The starting design is a 74-residue minibinder that lays its second and third helices across the strands and adjoining loops of a copper resistance CopC family protein from Kiloniella. Every structure and binding outcome here comes from computation, and none is measured.

Target sequence: MAHTKVARTIPANDAVLKESPSEIKLIFPEVLKITALKLLDDQGNELTLEHDKSLKPIKEKIAFPPSLDAGTYRVIWRGISADGHPIKGQIIFTVSP

Starting design: SFAFLRAFFSKKEISAMFDAAYDMLQGMYDFLRRLRRRSRSRRMRRIYRRMMRRVRRAYLAVAELELAYEEENQ

Predicted starting complex, target first:
Amino acid sequence: MAHTKVARTIPANDAVLKESPSEIKLIFPEVLKITALKLLDDQGNELTLEHDKSLKPIKEKIAFPPSLDAGTYRVIWRGISADGHPIKGQIIFTVSP
Amino acid sequence: SFAFLRAFFSKKEISAMFDAAYDMLQGMYDFLRRLRRRSRSRRMRRIYRRMMRRVRRAYLAVAELELAYEEENQ
């Protein structure tokens, strides 16, 4: 388990935000190909994210959510690391105006 | 065209099908990696590496398929 999956995120995992975030950003310690990126509400419904869907290697992934109502949300991501193995992770945050 | 899938499955169900495929392929990759790590045979390690490359290609193919599904939904 030598691989750190994600170095920093905006929102941070377990963040409680006073307003809907304008962006979702994932910063990785090494380049990877992001193969899936999804935003789910607390009922598991997928919300639209605007992001570059190319499979190019990147170290920083940015996505733009819609305006989010109060609630708890989950960002789920999947990728292939630079050394070629599949990895995944998630971020949970809450919008509480 | 993904018309058949959309006729019989919800968006949530189709998303779950993709997730299941990724999880299965990741599990296969990790299992083969464990076999390679434990193998004392150079020949067997080479075989496991080849199988791992094939699993990774399948994983990427699923990613490309989901991308095509999402583009059709645009």

On helix 2, the binder's Asp19 and Asp23 face a basic patch formed by the target's Lys38, Arg78 and Lys88, while Gln26 and Tyr29 rest on target Pro86. Helix 3 covers the target's Ile80 and Thr35 and reaches its Lys53 loop.

The first variant puts asparagine in place of the binder's Asp19, which forms salt bridges with target Lys38 and Arg78. Taken alone, it is predicted to bind about as tightly as the start, which remains the running best. Asn19 only grazes those residues, suggesting that the bridges add little net benefit here.

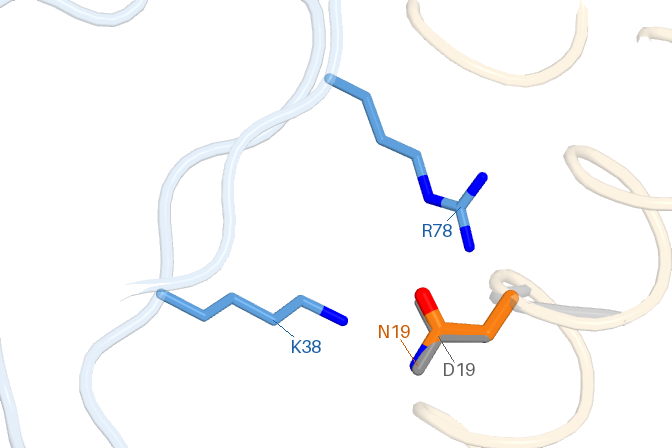
Asparagine in place of Asp19 near target Lys38 and Arg78, with the old side chain gray, the new one orange and target residues blue. Each close-up shows one of several predicted models, with close polar atoms joined by dashes; the text goes by what most predictions agree on, which may be fewer bonds.

The next variant alters helix 3, with phenylalanine in place of Tyr59 and leucine in place of Glu64. The tyrosine lies against target Thr35, Ile80 and Pro86, and the glutamate just brushes target Leu55. The predicted effect on affinity is severely detrimental, and the pair is dropped. No reliable pose emerges. Losing the tyrosine hydroxyl may matter, but neither swap is tested separately.

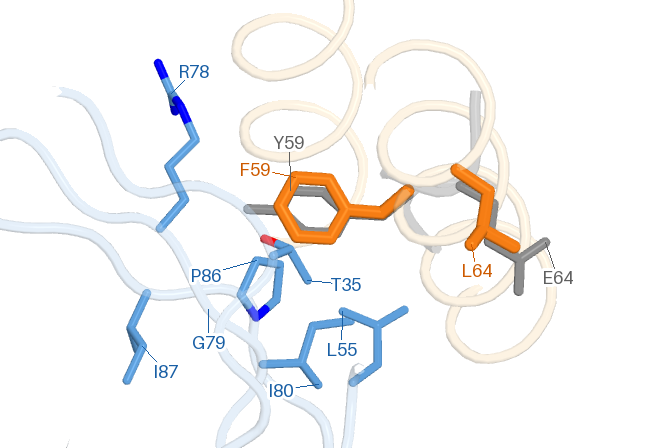
Phenylalanine in place of Tyr59 and leucine in place of Glu64, with target Thr35, Leu55, Ile80 and Pro86.

Arginine in place of Leu67 changes a helix 3 residue that leans on target Lys53. Computed against the running best, the outcome is positive for binding, and the swap is kept. Arg67 preserves that contact and adds a hydrogen bond to the Lys53 backbone, which a leucine side chain cannot make and which probably helps. Elsewhere, binder Tyr59 gains a hydrogen bond to target Thr35, and binder Leu60 leaves target Ile80.

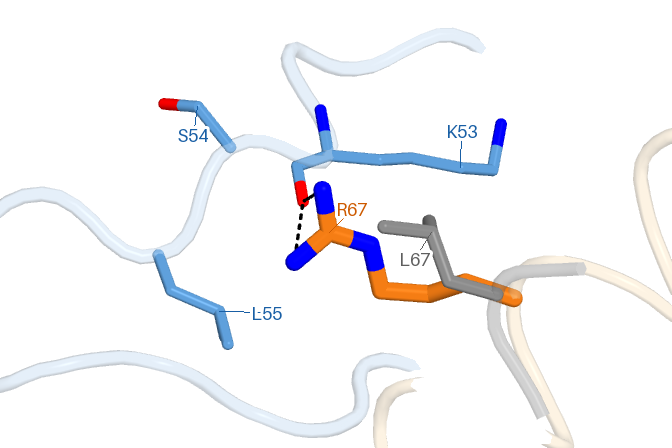
Arginine in place of Leu67, beside target Lys53, Ser54 and Leu55.

Aspartate in place of Ser15, on helix 2, removes a hydroxyl that hydrogen-bonds to target Lys38. Following this swap, predicted binding is sharply reduced, so serine stays. Asp15 sits close to target Glu46, and repulsion between the carboxylates is the likely cause. Binder Lys11 gains a salt bridge to that glutamate, while binder Lys12 loses its bond to the backbone of target Gln43.

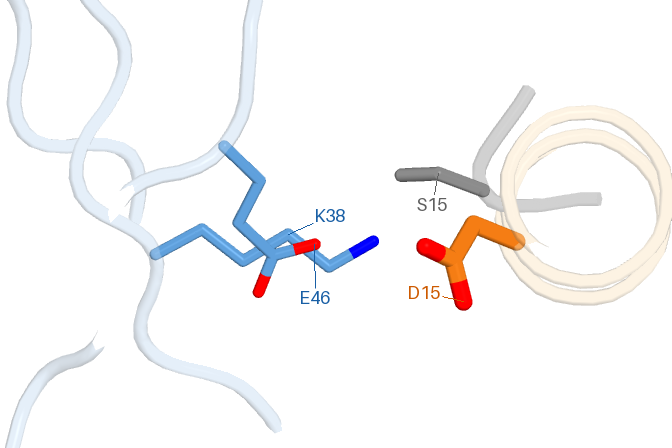
Aspartate in place of Ser15, with target Lys38 and Glu46.

Valine in place of Tyr59 comes together with leucine in place of Ala63. Both old residues touch target Thr35, and the tyrosine also hydrogen-bonds to it and covers target Ile80 and Pro86. Against the running best, this variant loses heavily on predicted affinity and is discarded. It cannot be placed with confidence. Valine may leave a hollow, or leucine may crowd the threonine.

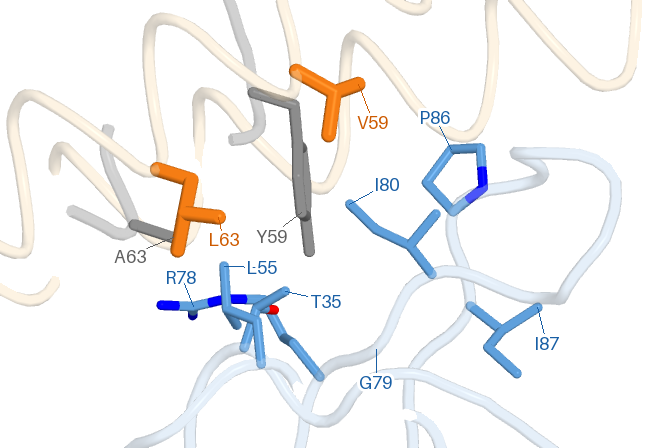
Valine in place of Tyr59 and leucine in place of Ala63, with target Thr35, Ile80 and Pro86.

Leucine in place of Tyr29 removes a helix 2 side chain that lies on target His85 and Pro86 and hydrogen-bonds to the Gly84 backbone. On its own, the swap is expected to make binding far weaker than in the running best, and it is not kept. The pose is uncertain, but leucine plausibly lacks the reach, flat face and hydrogen-bond donor that suit this site.

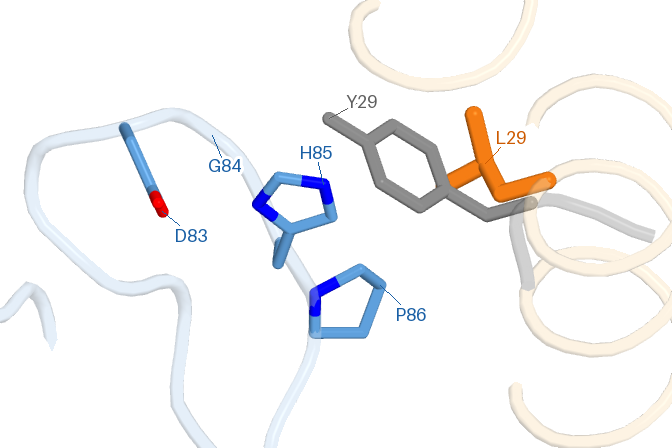
Leucine in place of Tyr29, near target Gly84, His85 and Pro86.

Asparagine in place of Asp19 now accompanies aspartate in place of Glu70. Asp19 bridges to target Lys38 and Arg78, while Glu70, on helix 3, sits near the like-charged target Glu46. The computed effect on affinity is detrimental, and the running best stands. Asn19 hydrogen-bonds to Arg78, Asp70 finds no lasting partner, and binder Tyr59 loses its bond to target Thr35. Small polar losses may add up in this setting.

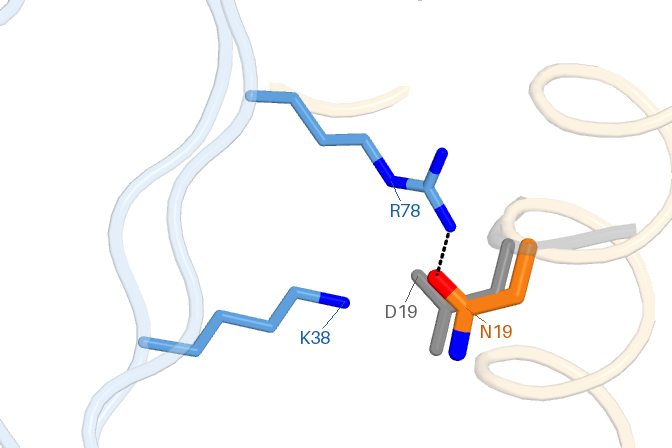
Asparagine in place of Asp19, one swap of the pair, with target Lys38 and Arg78.

Valine in place of Gln26 alters a helix 2 residue that rests on target Pro86 and hydrogen-bonds to its backbone. Compared with the running best, the computed outcome is strongly negative for binding, and glutamine remains. No dependable pose is found. Valine is short, has no side-chain donor and favors helices less, any of which could contribute.

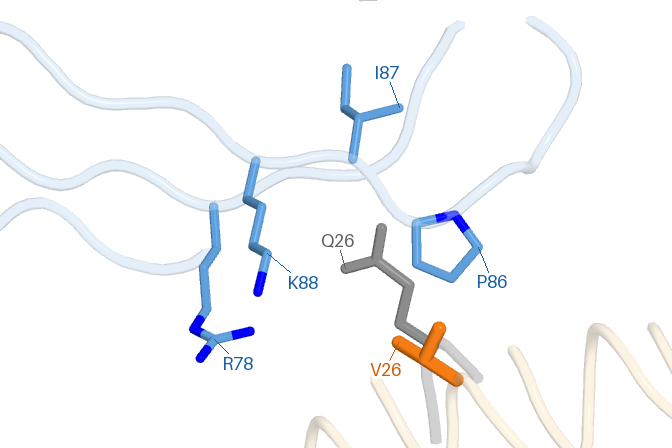
Valine in place of Gln26, with target Arg78, Pro86 and Lys88.

Aspartate in place of Glu70 next appears alone, shortening the binder's acid near target Glu46. After the swap, predicted binding is essentially unaltered, and glutamate is retained. Asp70 is still close to Glu46, so any repulsion presumably persists.

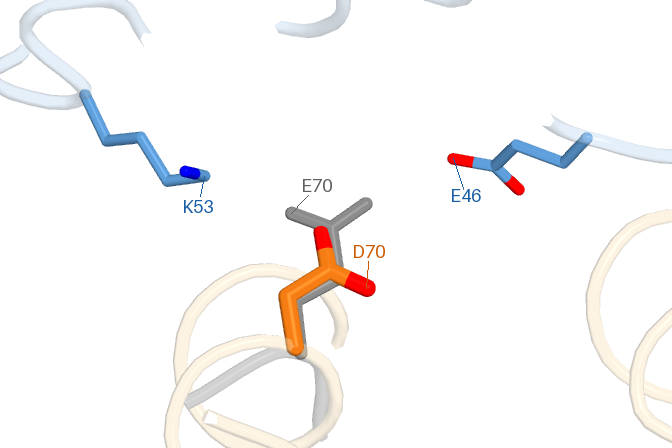
Aspartate in place of Glu70, near target Glu46 and Lys53.

Isoleucine in place of Gln26 again removes the binder's amide bonded to the backbone of target Pro86. Against the running best, the variant loses by a wide margin on modelled affinity and is set aside. Its placement is unresolved. Since a larger branched hydrocarbon fares as poorly as valine, the position seems to prefer glutamine's slender shape or polar tip.

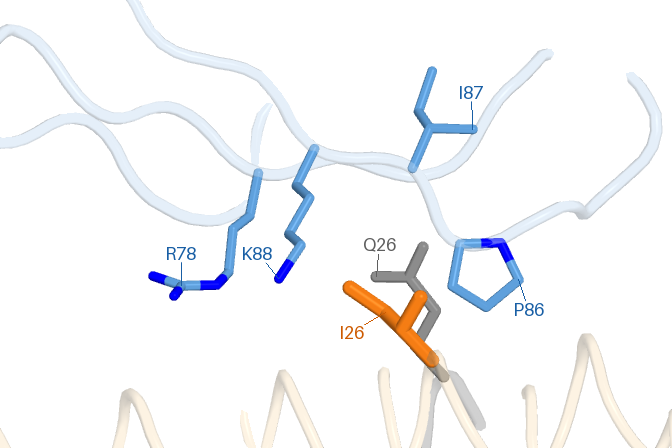
Isoleucine in place of Gln26, with target Arg78, Pro86 and Lys88.

Threonine in place of Arg56 shortens a helix 3 side chain that lies against target Ile80 and Gly84. Taken alone, this variant is predicted to bind more tightly, and it becomes the running best. Thr56 keeps both contacts and hydrogen-bonds to the Gly84 backbone. A compact polar residue probably fits well beside glycine, whose backbone is easy to approach. The gain comes even though binder Gln26, Tyr29 and Tyr59 lose their hydrogen bonds to the target, which suggests those bonds are dispensable.

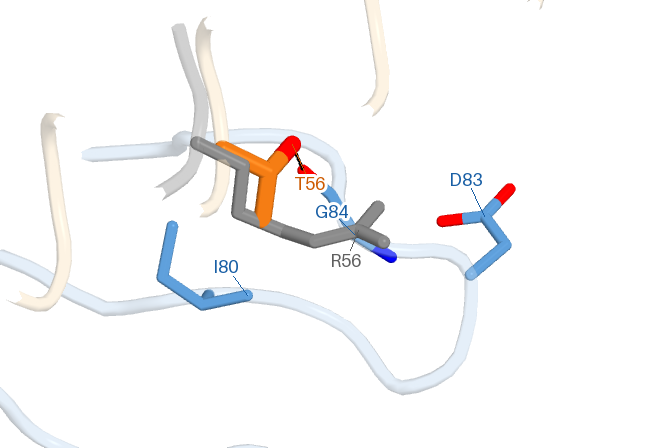
Threonine in place of Arg56, beside target Ile80, Asp83 and Gly84.

Methionine in place of Arg67 exchanges a binder residue that now touches target Leu55 and bonds to the Lys53 backbone. No real effect on affinity is expected, and arginine stays. Met67 nestles against both Lys53 and Leu55, so nonpolar contact may make up for the missing hydrogen bond.

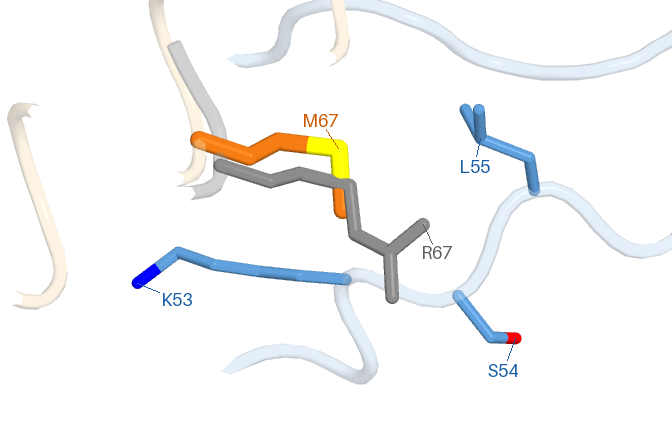
Methionine in place of Arg67, with target Lys53, Ser54 and Leu55.

On helix 2, leucine in place of Tyr22 is paired with tryptophan in place of Tyr29. Tyr22 leans on target Arg78, and Tyr29 on target Gly84, His85 and Pro86. Computed against the running best, the outcome is positive for binding, and both swaps are carried forward. Leu22 still meets Arg78, while Trp29 extends the old contacts to target Asp83 and hydrogen-bonds to the Gly84 backbone. Binder Asp19 gains a backbone hydrogen bond with Arg78, and binder Tyr59 leaves target Thr35. The broader ring is a plausible source of the gain, although neither swap is isolated.

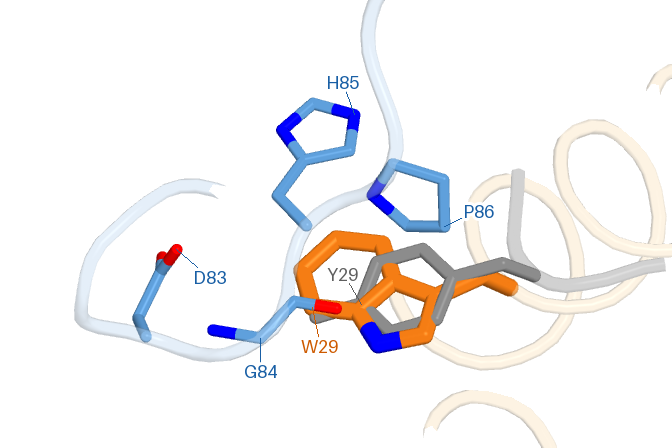
Tryptophan in place of Tyr29, with target Asp83, Gly84, His85 and Pro86.

Glutamine in place of Arg67 follows. Here the binder's arginine bonds to the backbones of target Ile34, Thr35 and Lys53 and rests against Thr35 and Leu55. With this swap, modelled binding is about unchanged, so the running best holds. Gln67 keeps the bonds to Thr35 and Lys53, and binder Glu64 settles against Leu55. A positive charge appears unnecessary at this position.

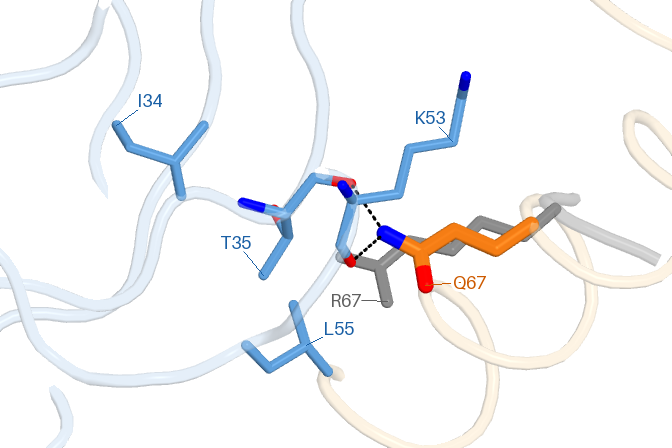
Glutamine in place of Arg67, with target Ile34, Thr35, Lys53 and Leu55.

Asparagine in place of Asp19 returns, now that the binder's aspartate has a backbone hydrogen bond with target Arg78 as well as its salt bridges. Against the running best, the variant roughly ties on predicted affinity and is not adopted. Asn19 keeps the backbone bond and also hydrogen-bonds to Arg78 through its side chain, which may offset the lost charge.

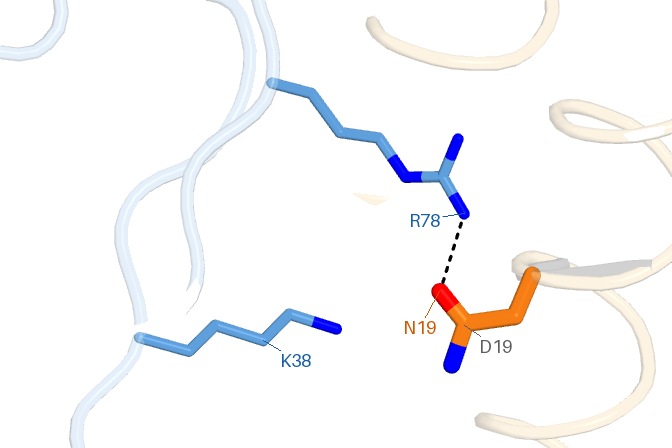
Asparagine in place of Asp19, facing target Lys38 and Arg78.

Asparagine in place of Asp19 is then combined again with aspartate in place of Glu70, altering the binder's bridge to target Lys38 and Arg78 and its acid near target Glu46. This variant is expected to bind about as tightly as the running best, which stays. Asn19 hydrogen-bonds to Arg78, and Asp70 remains near Glu46. The contacts do not clearly explain why the same pair is costly in the earlier design.

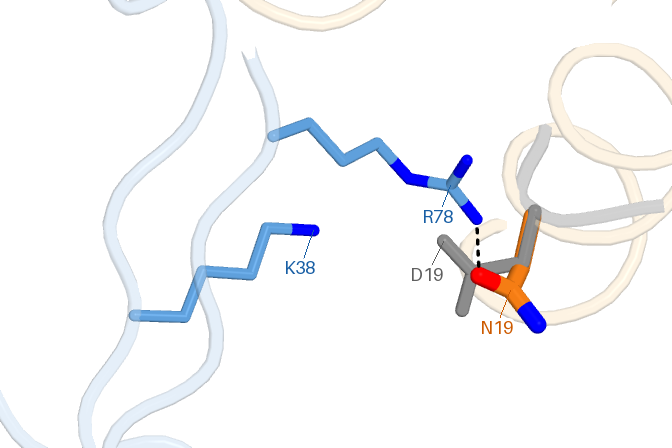
Asparagine in place of Asp19 in the paired variant, with target Lys38 and Arg78.

The best design overall carries Leu22, Trp29, Thr56 and Arg67. It is predicted to bind far better than the start, and its interface is modelled with confidence.

Final design: SFAFLRAFFSKKEISAMFDAALDMLQGMWDFLRRLRRRSRSRRMRRIYRRMMRRVTRAYLAVAELERAYEEENQ

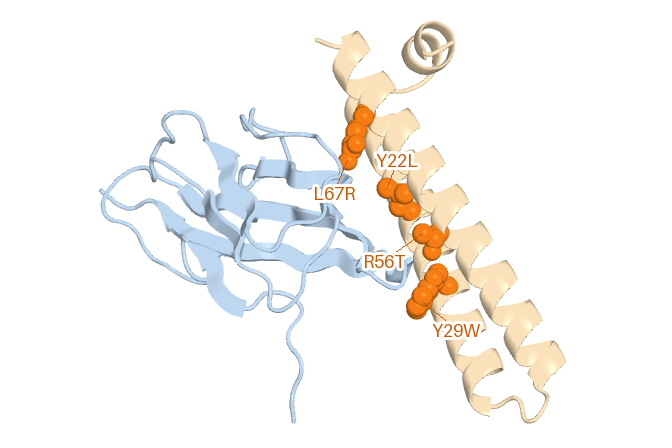
The final complex, with the target pale blue, the binder pale orange and side chains that differ from the start as orange spheres.

The predictions favor a binder that closely covers the target's Ile80 and its stretch from Asp83 to Pro86. On the binder, that means a large aromatic at 29, threonine at 56, glutamine at 26 and probably tyrosine at 59, though that position changes only in pairs. At 67, arginine improves on leucine beside the target's Lys53 loop, and methionine or glutamine serves about as well as arginine. The target's basic patch is met by acids at binder positions 19, 23 and 66 and by leucine at 22. Asparagine alone is tolerated at 19, while 23 and 66 are untested.

The predictions disfavor aspartate at binder position 15 near target Glu46, valine or isoleucine at 26, leucine at 29, and the paired swaps that remove Tyr59. Shortening the acid at 70 brings no expected benefit.